# Mutating a nanobody against a molybdopterin synthase sulfur carrier subunit

A loop tyrosine stands out at this site on the molybdopterin synthase sulfur carrier subunit from Planctomycetales. It offers both an aromatic face and a hydroxyl, on a surface that also includes a glutamate and a cluster of nonpolar side chains.

Target sequence: MNVEVKLFAVAKQLSGTESISVELPADATVEELREAISEQHAELRDITARAMIAINAEYVNNKASVPADSEIALIPPVSGG

Starting nanobody: DVQLVESGGGVVQPGGSLRLSCVASGYTESLDEMGWYRQAPGKEREKVAHILIYGLANYADSAKGRFTISRDESKNTVYLQMNSLRPEDTAAYYCRATNYPGGVDYWGQGTLVTVSS

The two are predicted to dock like this:
């Protein structure tokens, strides 16, 4: 399946776009989504490891499933000092 | 210690508007998710809206199209603009914040909203 992932802050800057398309297996987990982003969009590899994933504006853990037709966002950590 | 202080509640006629504010103080780390919940007398507390860092918002069905949540990152403040108010919106409105991914919930003491003619 293909999902759209919205990008913010440093992720948006690194990719040069507001969103990316990511191909996933059916019944993929959030962990598999992170791996797919890293493989399909190498410029985002480092930030994807540190970012949170939100599905429909709710944070999810790596074990959660990625629903079809969901709104997905990659949310980089707030830049600390 | 993190403290949340709500303001902006009051009495308003049906069809009117109110803007609620919630200011976080005493914080040592950025607050990630902020939101508004409400509880009418004799009912369970329910979510009205929440907003993540970078402005991603989620609304309860009862709030969609009438209420707008927003936040000011520079002031650790969240707002709820409530338009087209109905008597059913009468409730105590509570601010909630959490510092994901660590998961500590902070709650305000509430501000009363009464919608009556």
């Amino acid at each position: 399946m293909n999902v759209e992932v919205k990008l913010f802050a440093v992720a948006k800057q690194l990719s040069g776009t507001e969103s990316i398309s990511v191909e996933l297996p059916a019944d993929a987990t959030v962990e598999e989504l992170r791996e797919a982003i890293s493989e399909q969009h190498a410029e985002l590899r480092d930030i994807t490891a540190r970012a949170m994933i939100a599905i429909n504006a709710e944070y999810v853990n790596n074990k959660a499933s990625v629903p079809a037709d969901s709104e997905i966002a990659l949310i980089p950590p707030v830049s600390g000092g | 210690d993190v403290q949340l202080v709500e303001s902006g509640g009051g009495v308003v006629q049906p069809g009117g508007s109110l803007r609620l504010s919630c200011v976080a103080s005493g914080y040592t780390e950025s607050l990630d998710e902020m939101g508004w919940y409400r509880q009418a007398p004799g009912k369970e507390r329910e979510k009205v809206a929440h907003i993540l860092i970078y402005g991603l918002a989620n609304y309860a069905d009862s709030a969609k199209g009438r209420f707008t949540i927003s936040r000011d990152e520079s002031k650790n403040t969240v707002y709820l603009q409530m338009n087209s108010l109905r008597p059913e919106d009468t409730a105590a409105y509570y601010c909630r914040a959490t510092n994901y991914p660590g998961g500590v919930d902070y709650w305000g003491q509430g501000t009363l909203v009464t919608v009556s003619s």

All structures and binding effects here are inferred by computation, and none has been observed experimentally. Numbering runs sequentially along each chain, without an antibody scheme.

In the starting model, the nanobody's CDR2 loop covers the target's Phe8, Ala9, Ile75 and Val78 and hydrogen-bonds to the backbone of target Asn56 and Ala57. Asp32 in CDR1 meets the target's tyrosine, Tyr59, while framework Lys47 forms a salt bridge with target Glu58. Mutations are always in the nanobody, and each candidate is compared with the parent sequence, meaning the best design so far.

## Y54S

Tyr54 in CDR2 rests against the target's Phe8, Ala9 and Ile75. Replacing it with serine is predicted to weaken binding greatly. The complex cannot be modelled reliably, perhaps because serine is too small to cover that nonpolar patch.

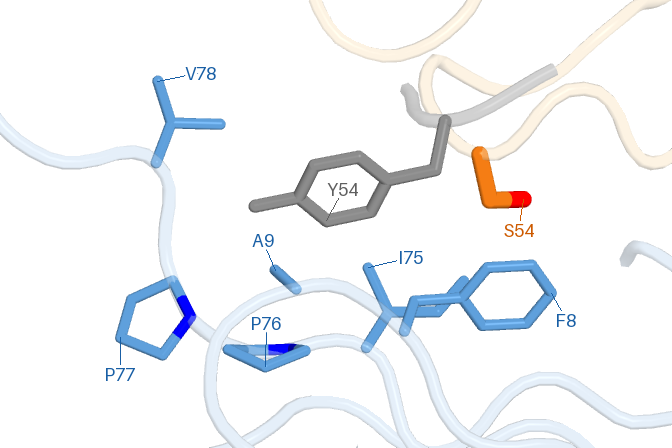
Y54S near target Phe8, Ala9 and Ile75, with the old side chain gray, the new one orange and target residues blue. Here and below, any dashes link polar atoms that lie close in one sampled model; a bond that most other predictions lack is treated as absent in the text.

## L52D

Leu52, also in CDR2, lies against target Ala57 and Tyr59. With aspartate here, predicted binding is much weaker, and no dependable arrangement emerges. Burying a carboxylate near target Glu58 would plausibly cost both desolvation and charge repulsion.

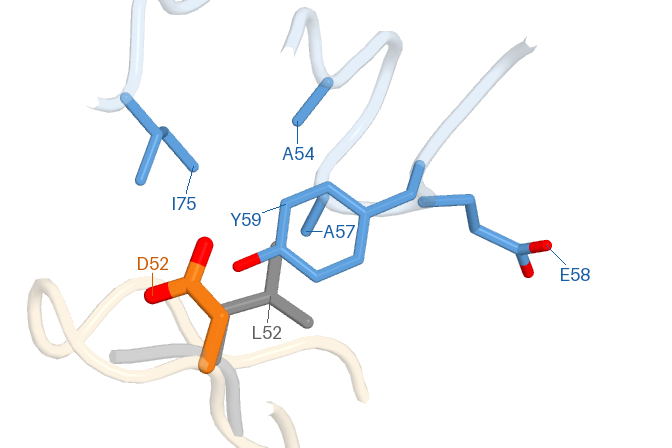
L52D laid onto the parent's pose, near target Ala57, Glu58 and Tyr59.

## L52R/L56I

This candidate changes Leu52, beside target Ala57 and Tyr59, and CDR2's Leu56, which touches target Phe8 and Ile75. The pair is predicted to impair binding severely and leaves the nanobody's placement uncertain. A long, charged arginine may fit poorly in a leucine's space, but the two effects cannot be separated.

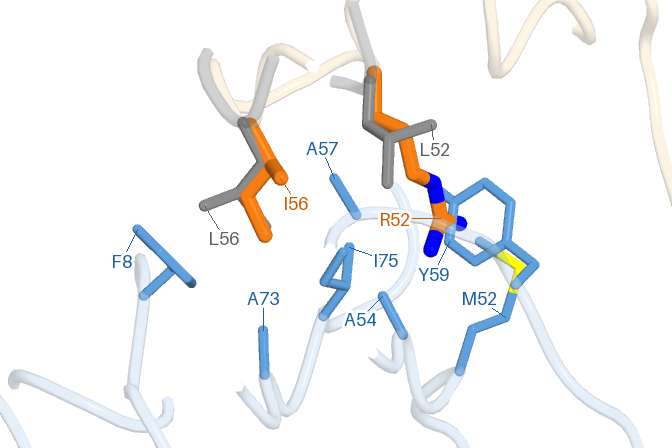
L52R/L56I laid onto the parent's pose, near target Phe8, Ala57, Tyr59 and Ile75.

## I53K/L56H

In CDR2, Ile53 touches target Val78, and Leu56 touches target Phe8 and Ile75. Lysine and histidine together are predicted to weaken binding. The modelled geometry is too uncertain to read contacts from, though either mutation could suffer from bringing polar groups to a greasy surface.

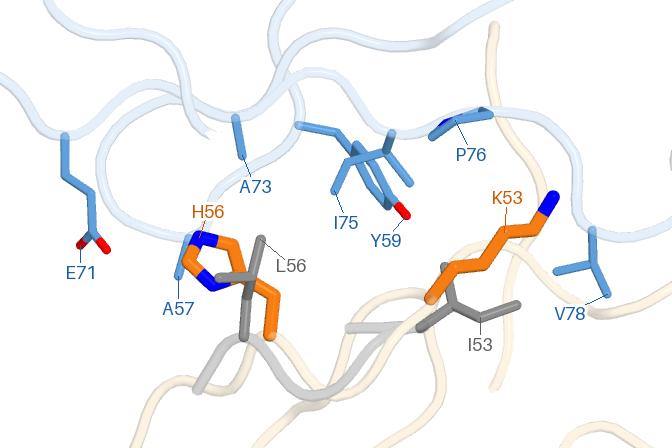
I53K/L56H with target Tyr59, Ile75 and Val78 among the residues drawn.

## I53L

Here Ile53, the contact with target Val78, becomes its isomer leucine. Predicted binding is stronger, and I53L enters the parent sequence.

Leu53 keeps that contact, reaches target Ile75 and hydrogen-bonds through its backbone to target Tyr59. The nanobody's Asp32 now bonds to that tyrosine through its backbone instead of its side chain, while Ser30 meets target Val78 and Leu52 meets target Glu58. Moving the branch one carbon outward probably lets the loop seat better.

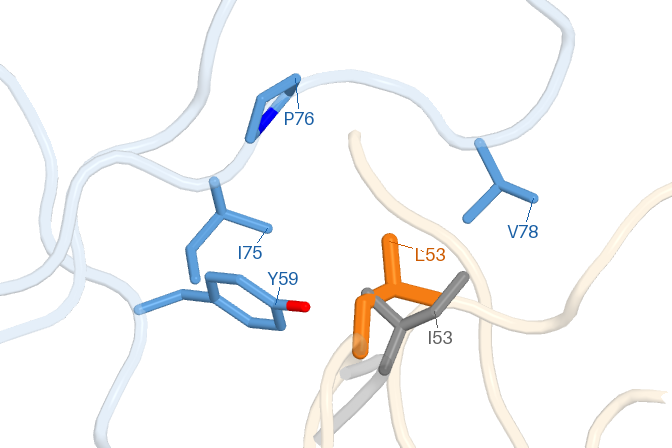
I53L beside target Tyr59, Ile75, Pro76 and Val78.

## L53G/Y54F

Leu53 bridges target Tyr59, Ile75 and Val78. Tyr54 covers target Phe8, Ala9, Ile75 and, in this parent, Pro76, whose backbone it hydrogen-bonds. Trimming both is predicted to impair binding sharply.

Gly53 makes no lasting contact, and Phe54 keeps the other partners but loses Pro76. Hydrogen bonds from Asp32 to target Tyr59 and from the nanobody's Asn58 to target Glu58 also disappear. The missing leucine, the missing hydroxyl or both could be responsible.

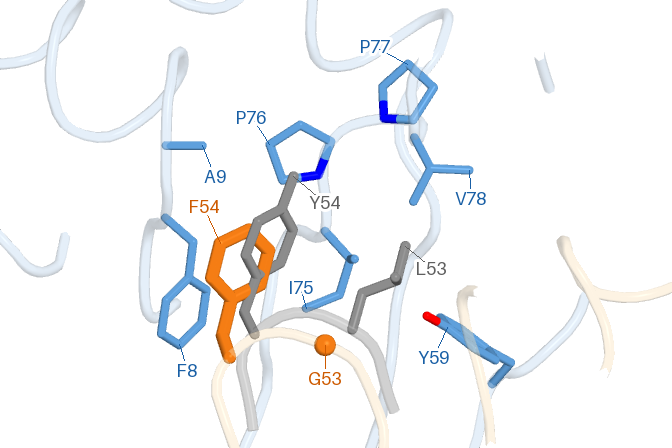
L53G/Y54F near target Phe8, Tyr59, Ile75, Pro76 and Val78.

## L56I

Leu56, against target Phe8 and Ile75, now changes alone. Isoleucine is predicted to strengthen binding and is carried forward.

Ile56 keeps both partners and adds target Ala57, although the nanobody's Asn58 loses its hydrogen bonds to target Asn56 and Glu58. The closer nonpolar fit seems to outweigh that loss. This also points to arginine as the problem in L52R/L56I, though that parent was different.

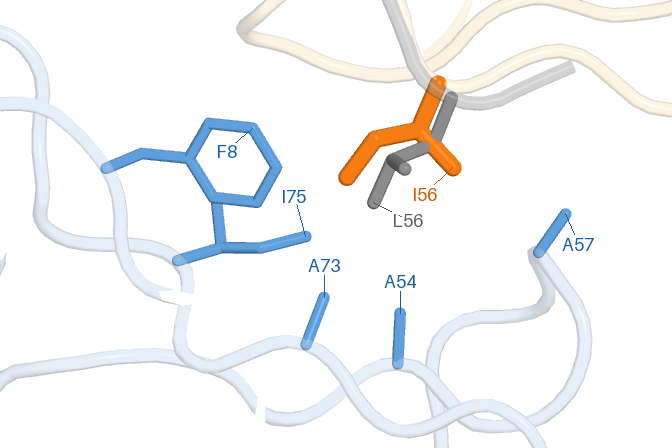
L56I beside target Phe8, Ala57 and Ile75.

## A57T

The nanobody's Ala57 in CDR2 only grazes the target's own Ala57. Threonine leaves predicted binding essentially unchanged, so the parent keeps alanine. The new side chain is just as peripheral and probably has little to interact with.

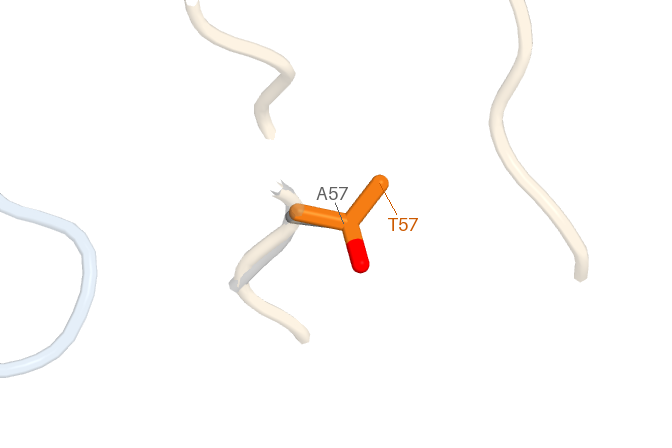
A57T, with no target residue close enough to be drawn.

## D32N/L53P

Asp32 lies against target Met52 and Tyr59, with a backbone hydrogen bond to the latter. Leu53 has its own backbone bond to that tyrosine and touches target Ile75 and Val78. The double mutation is predicted to weaken binding.

Asn32 still hydrogen-bonds to target Tyr59 but leaves Met52, and Pro53 keeps only the nonpolar contacts. In CDR3, Pro101 gains target Met52 and Tyr59 as Tyr100 loses the tyrosine. Rearrangement around that ring may explain the cost, but neither mutation is isolated.

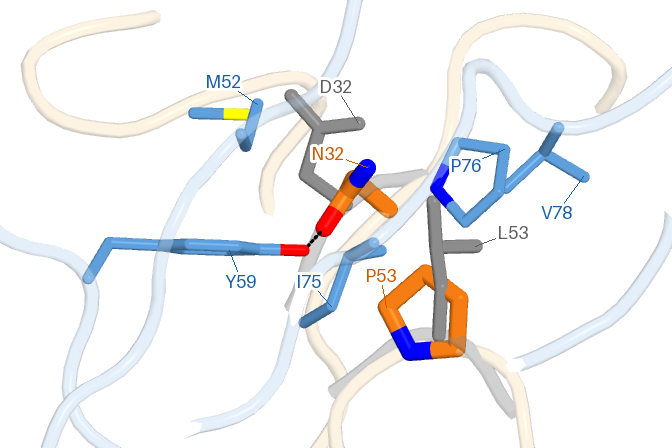
D32N/L53P near target Met52, Tyr59, Ile75 and Val78.

## L52I

Leu52, next to target Ala57 and Tyr59, gets the leucine-to-isoleucine swap. Predicted binding is far weaker.

Ile52 touches the same residues, but Ser30 loses target Val78 and Asp32 loses target Met52, while Asn58 regains its bond to the backbone of target Asn56. These shifts hardly explain so large an effect. Together with the charged variants, it suggests that this position depends on leucine's shape as well as its hydrophobicity.

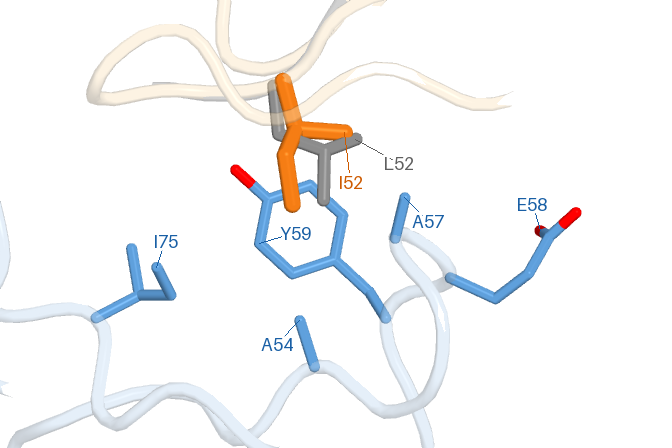
L52I beside target Ala57, Glu58 and Tyr59.

## L53F/Y100H

Leu53 contacts target Tyr59, Ile75 and Val78, and Tyr100 in CDR3 leans on the same tyrosine. This combination is predicted to impair binding.

Phe53 touches target Met52, Ile75 and Val78 but lacks the backbone hydrogen bond, and His100 has no persistent partner. Ser30 also leaves target Val78. New contacts, including Tyr54 with target Val78 and Pro101 with target Tyr59, apparently do not compensate.

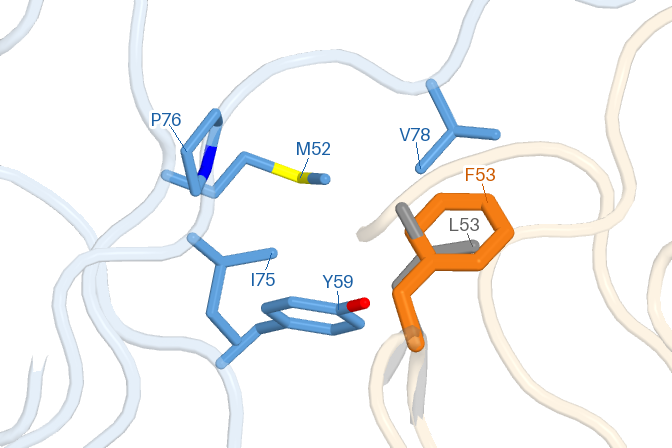
L53F from the double mutant, near target Met52, Tyr59, Ile75 and Val78.

## L53F

The same replacement of Leu53, between target Tyr59, Ile75 and Val78, now comes alone. It is predicted to weaken binding substantially.

Phe53 retains the nonpolar partners but again lacks the backbone bond to target Tyr59, so the larger ring may displace the loop. The contacts do not clearly explain why the penalty was smaller with Y100H.

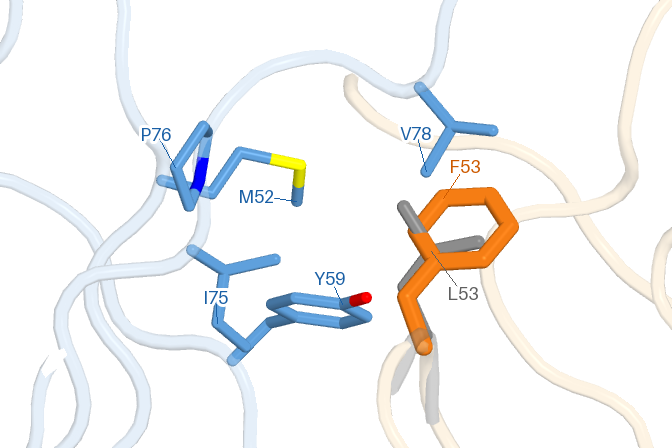
L53F alone, near target Met52, Tyr59, Ile75 and Val78.

## L31I/N58K

Leu31 in CDR1 has no consistent contact, and Asn58 in CDR2 only brushes target Asn56, Ala57 and Glu58. Together these mutations are predicted to improve binding, and both join the parent sequence.

Lys58 lies along target Ala57 and Glu58 and takes over the salt bridge to the glutamate from Lys47. Ile31 remains out of contact. The lysine, with its nonpolar stem and charged tip, is the likelier contributor, but it is not tested alone.

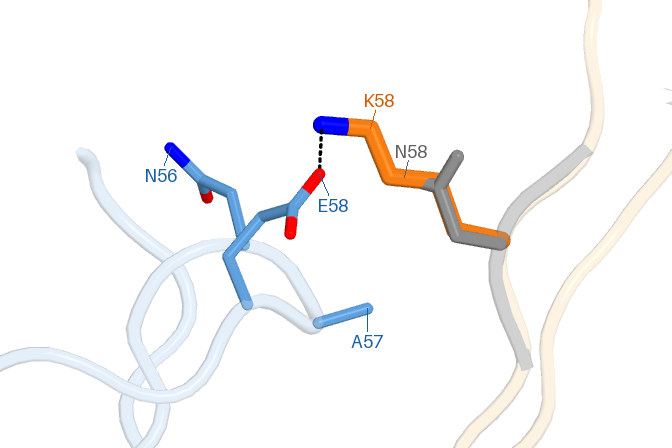
N58K beside target Asn56, Ala57 and Glu58.

## Y54L

Tyr54 spans target Phe8, Ala9, Ile75 and Pro76 and hydrogen-bonds to the proline's backbone. With leucine, predicted binding is much weaker. Leu54 reaches only target Phe8 and Ile75, suggesting that hydrophobicity cannot substitute for tyrosine's reach and hydroxyl.

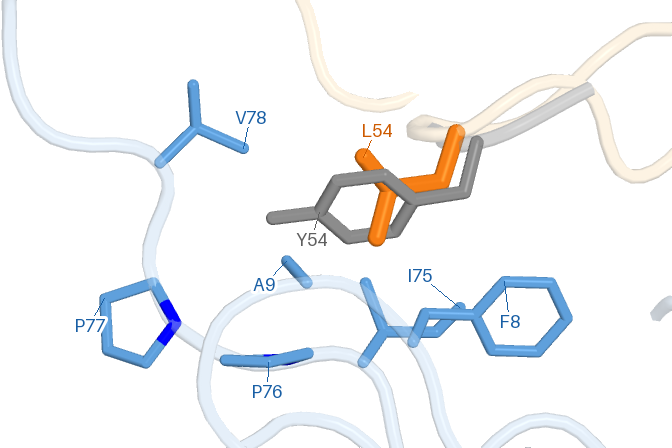
Y54L near target Phe8, Ala9, Ile75 and Pro76.

## D32G/Y100F

Asp32 touches target Met52 and Tyr59, bonding to the tyrosine through its backbone, and Tyr100 also rests on that ring. The pair is predicted to weaken binding.

Gly32 preserves the backbone bond but loses the side-chain contacts, and Phe100 shifts to target Met52. Leaving target Tyr59 less covered is a plausible cause, with either mutation contributing.

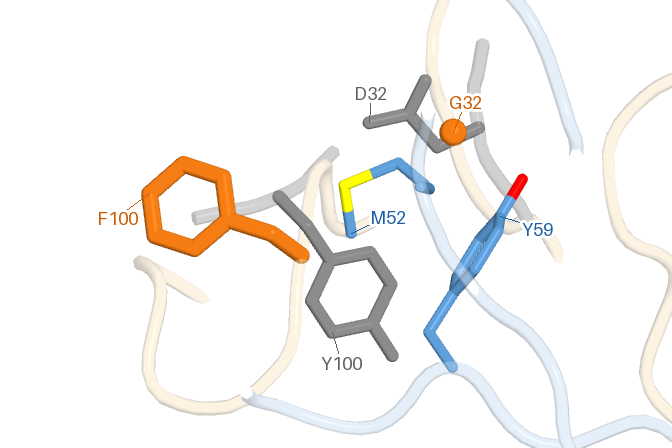
D32G/Y100F beside target Met52 and Tyr59.

## L53F/Y54W

Leu53 meets target Tyr59, Ile75 and Val78, while Tyr54 meets target Phe8, Ala9, Ile75 and Pro76. Enlarging both is predicted to impair binding heavily, and no trustworthy complex results. Crowding is plausible, but L53F was already costly alone, so this says little about tryptophan.

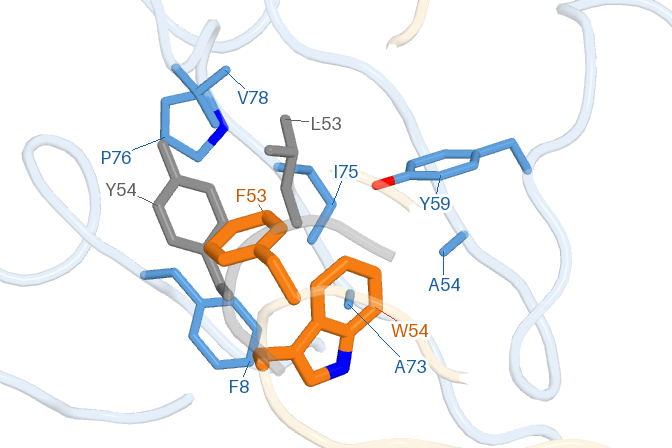
L53F/Y54W near target Phe8, Tyr59, Ile75, Pro76 and Val78.

## L53P

Leu53, with its backbone bond to target Tyr59 and contacts with target Ile75 and Val78, becomes proline alone. Predicted binding is far weaker.

Pro53 keeps the nonpolar contacts but loses the bond, and Asp32 disengages from target Met52 and Tyr59. Ser30 gains a bond to the backbone of target Val78, and Tyr100 reaches target Met52, apparently to little avail. Proline's constrained backbone and missing amide hydrogen probably disturb the fit around the tyrosine. The milder D32N/L53P result came from a different parent, so it does not establish a rescue.

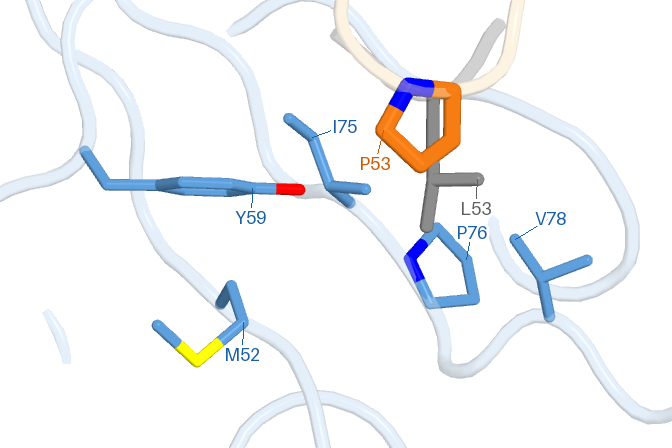
L53P near target Met52, Tyr59, Ile75 and Val78.

## The resulting design

The best design carries L31I/I53L/L56I/N58K. Its predicted binding is much stronger than the starting nanobody's, and its interface is modelled with confidence.

Final nanobody: DVQLVESGGGVVQPGGSLRLSCVASGYTESIDEMGWYRQAPGKEREKVAHILLYGIAKYADSAKGRFTISRDESKNTVYLQMNSLRPEDTAAYYCRATNYPGGVDYWGQGTLVTVSS

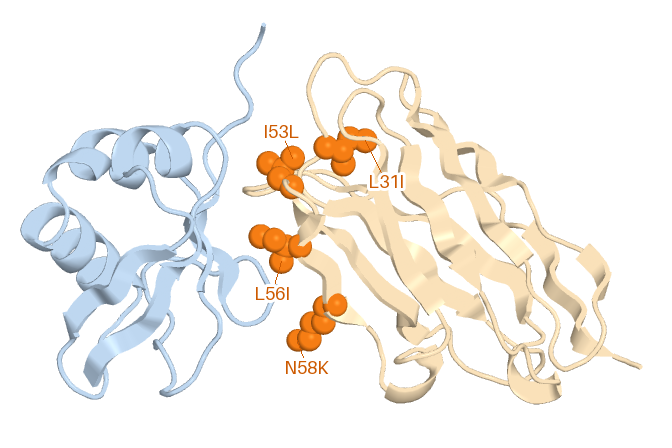
The final complex, with the target pale blue, the nanobody pale orange and the side chains that differ from the start as orange spheres.

## What this target wants from a binder

The predictions favor a closely fitted, largely nonpolar CDR2. Position 54 prefers tyrosine, which covers target Phe8, Ala9 and Ile75 and hydrogen-bonds to the backbone of Pro76. Position 52 prefers leucine against target Ala57 and Tyr59. Leucine at 53 is the only residue tried there that combines contact with target Ile75 and Val78 with a backbone bond to Tyr59. At 56, isoleucine is favored against target Phe8, Ala57 and Ile75.

Around that core, the models support keeping Asp32 and Tyr100 against target Tyr59, although neither is mutated alone. Lysine at 58 appears to suit target Glu58. Ser30 on target Val78 and His50 on the backbone of target Ala57 complete the interface but go untested, and nanobody position 57 tolerates threonine.

The predictions argue against charge at 52, against bringing polar side chains to 53 and 56 together, against shrinking 54, and against phenylalanine or proline at 53. Even isomers differ here: isoleucine is predicted to strengthen binding at 56, while leucine is preferred at 52 and 53.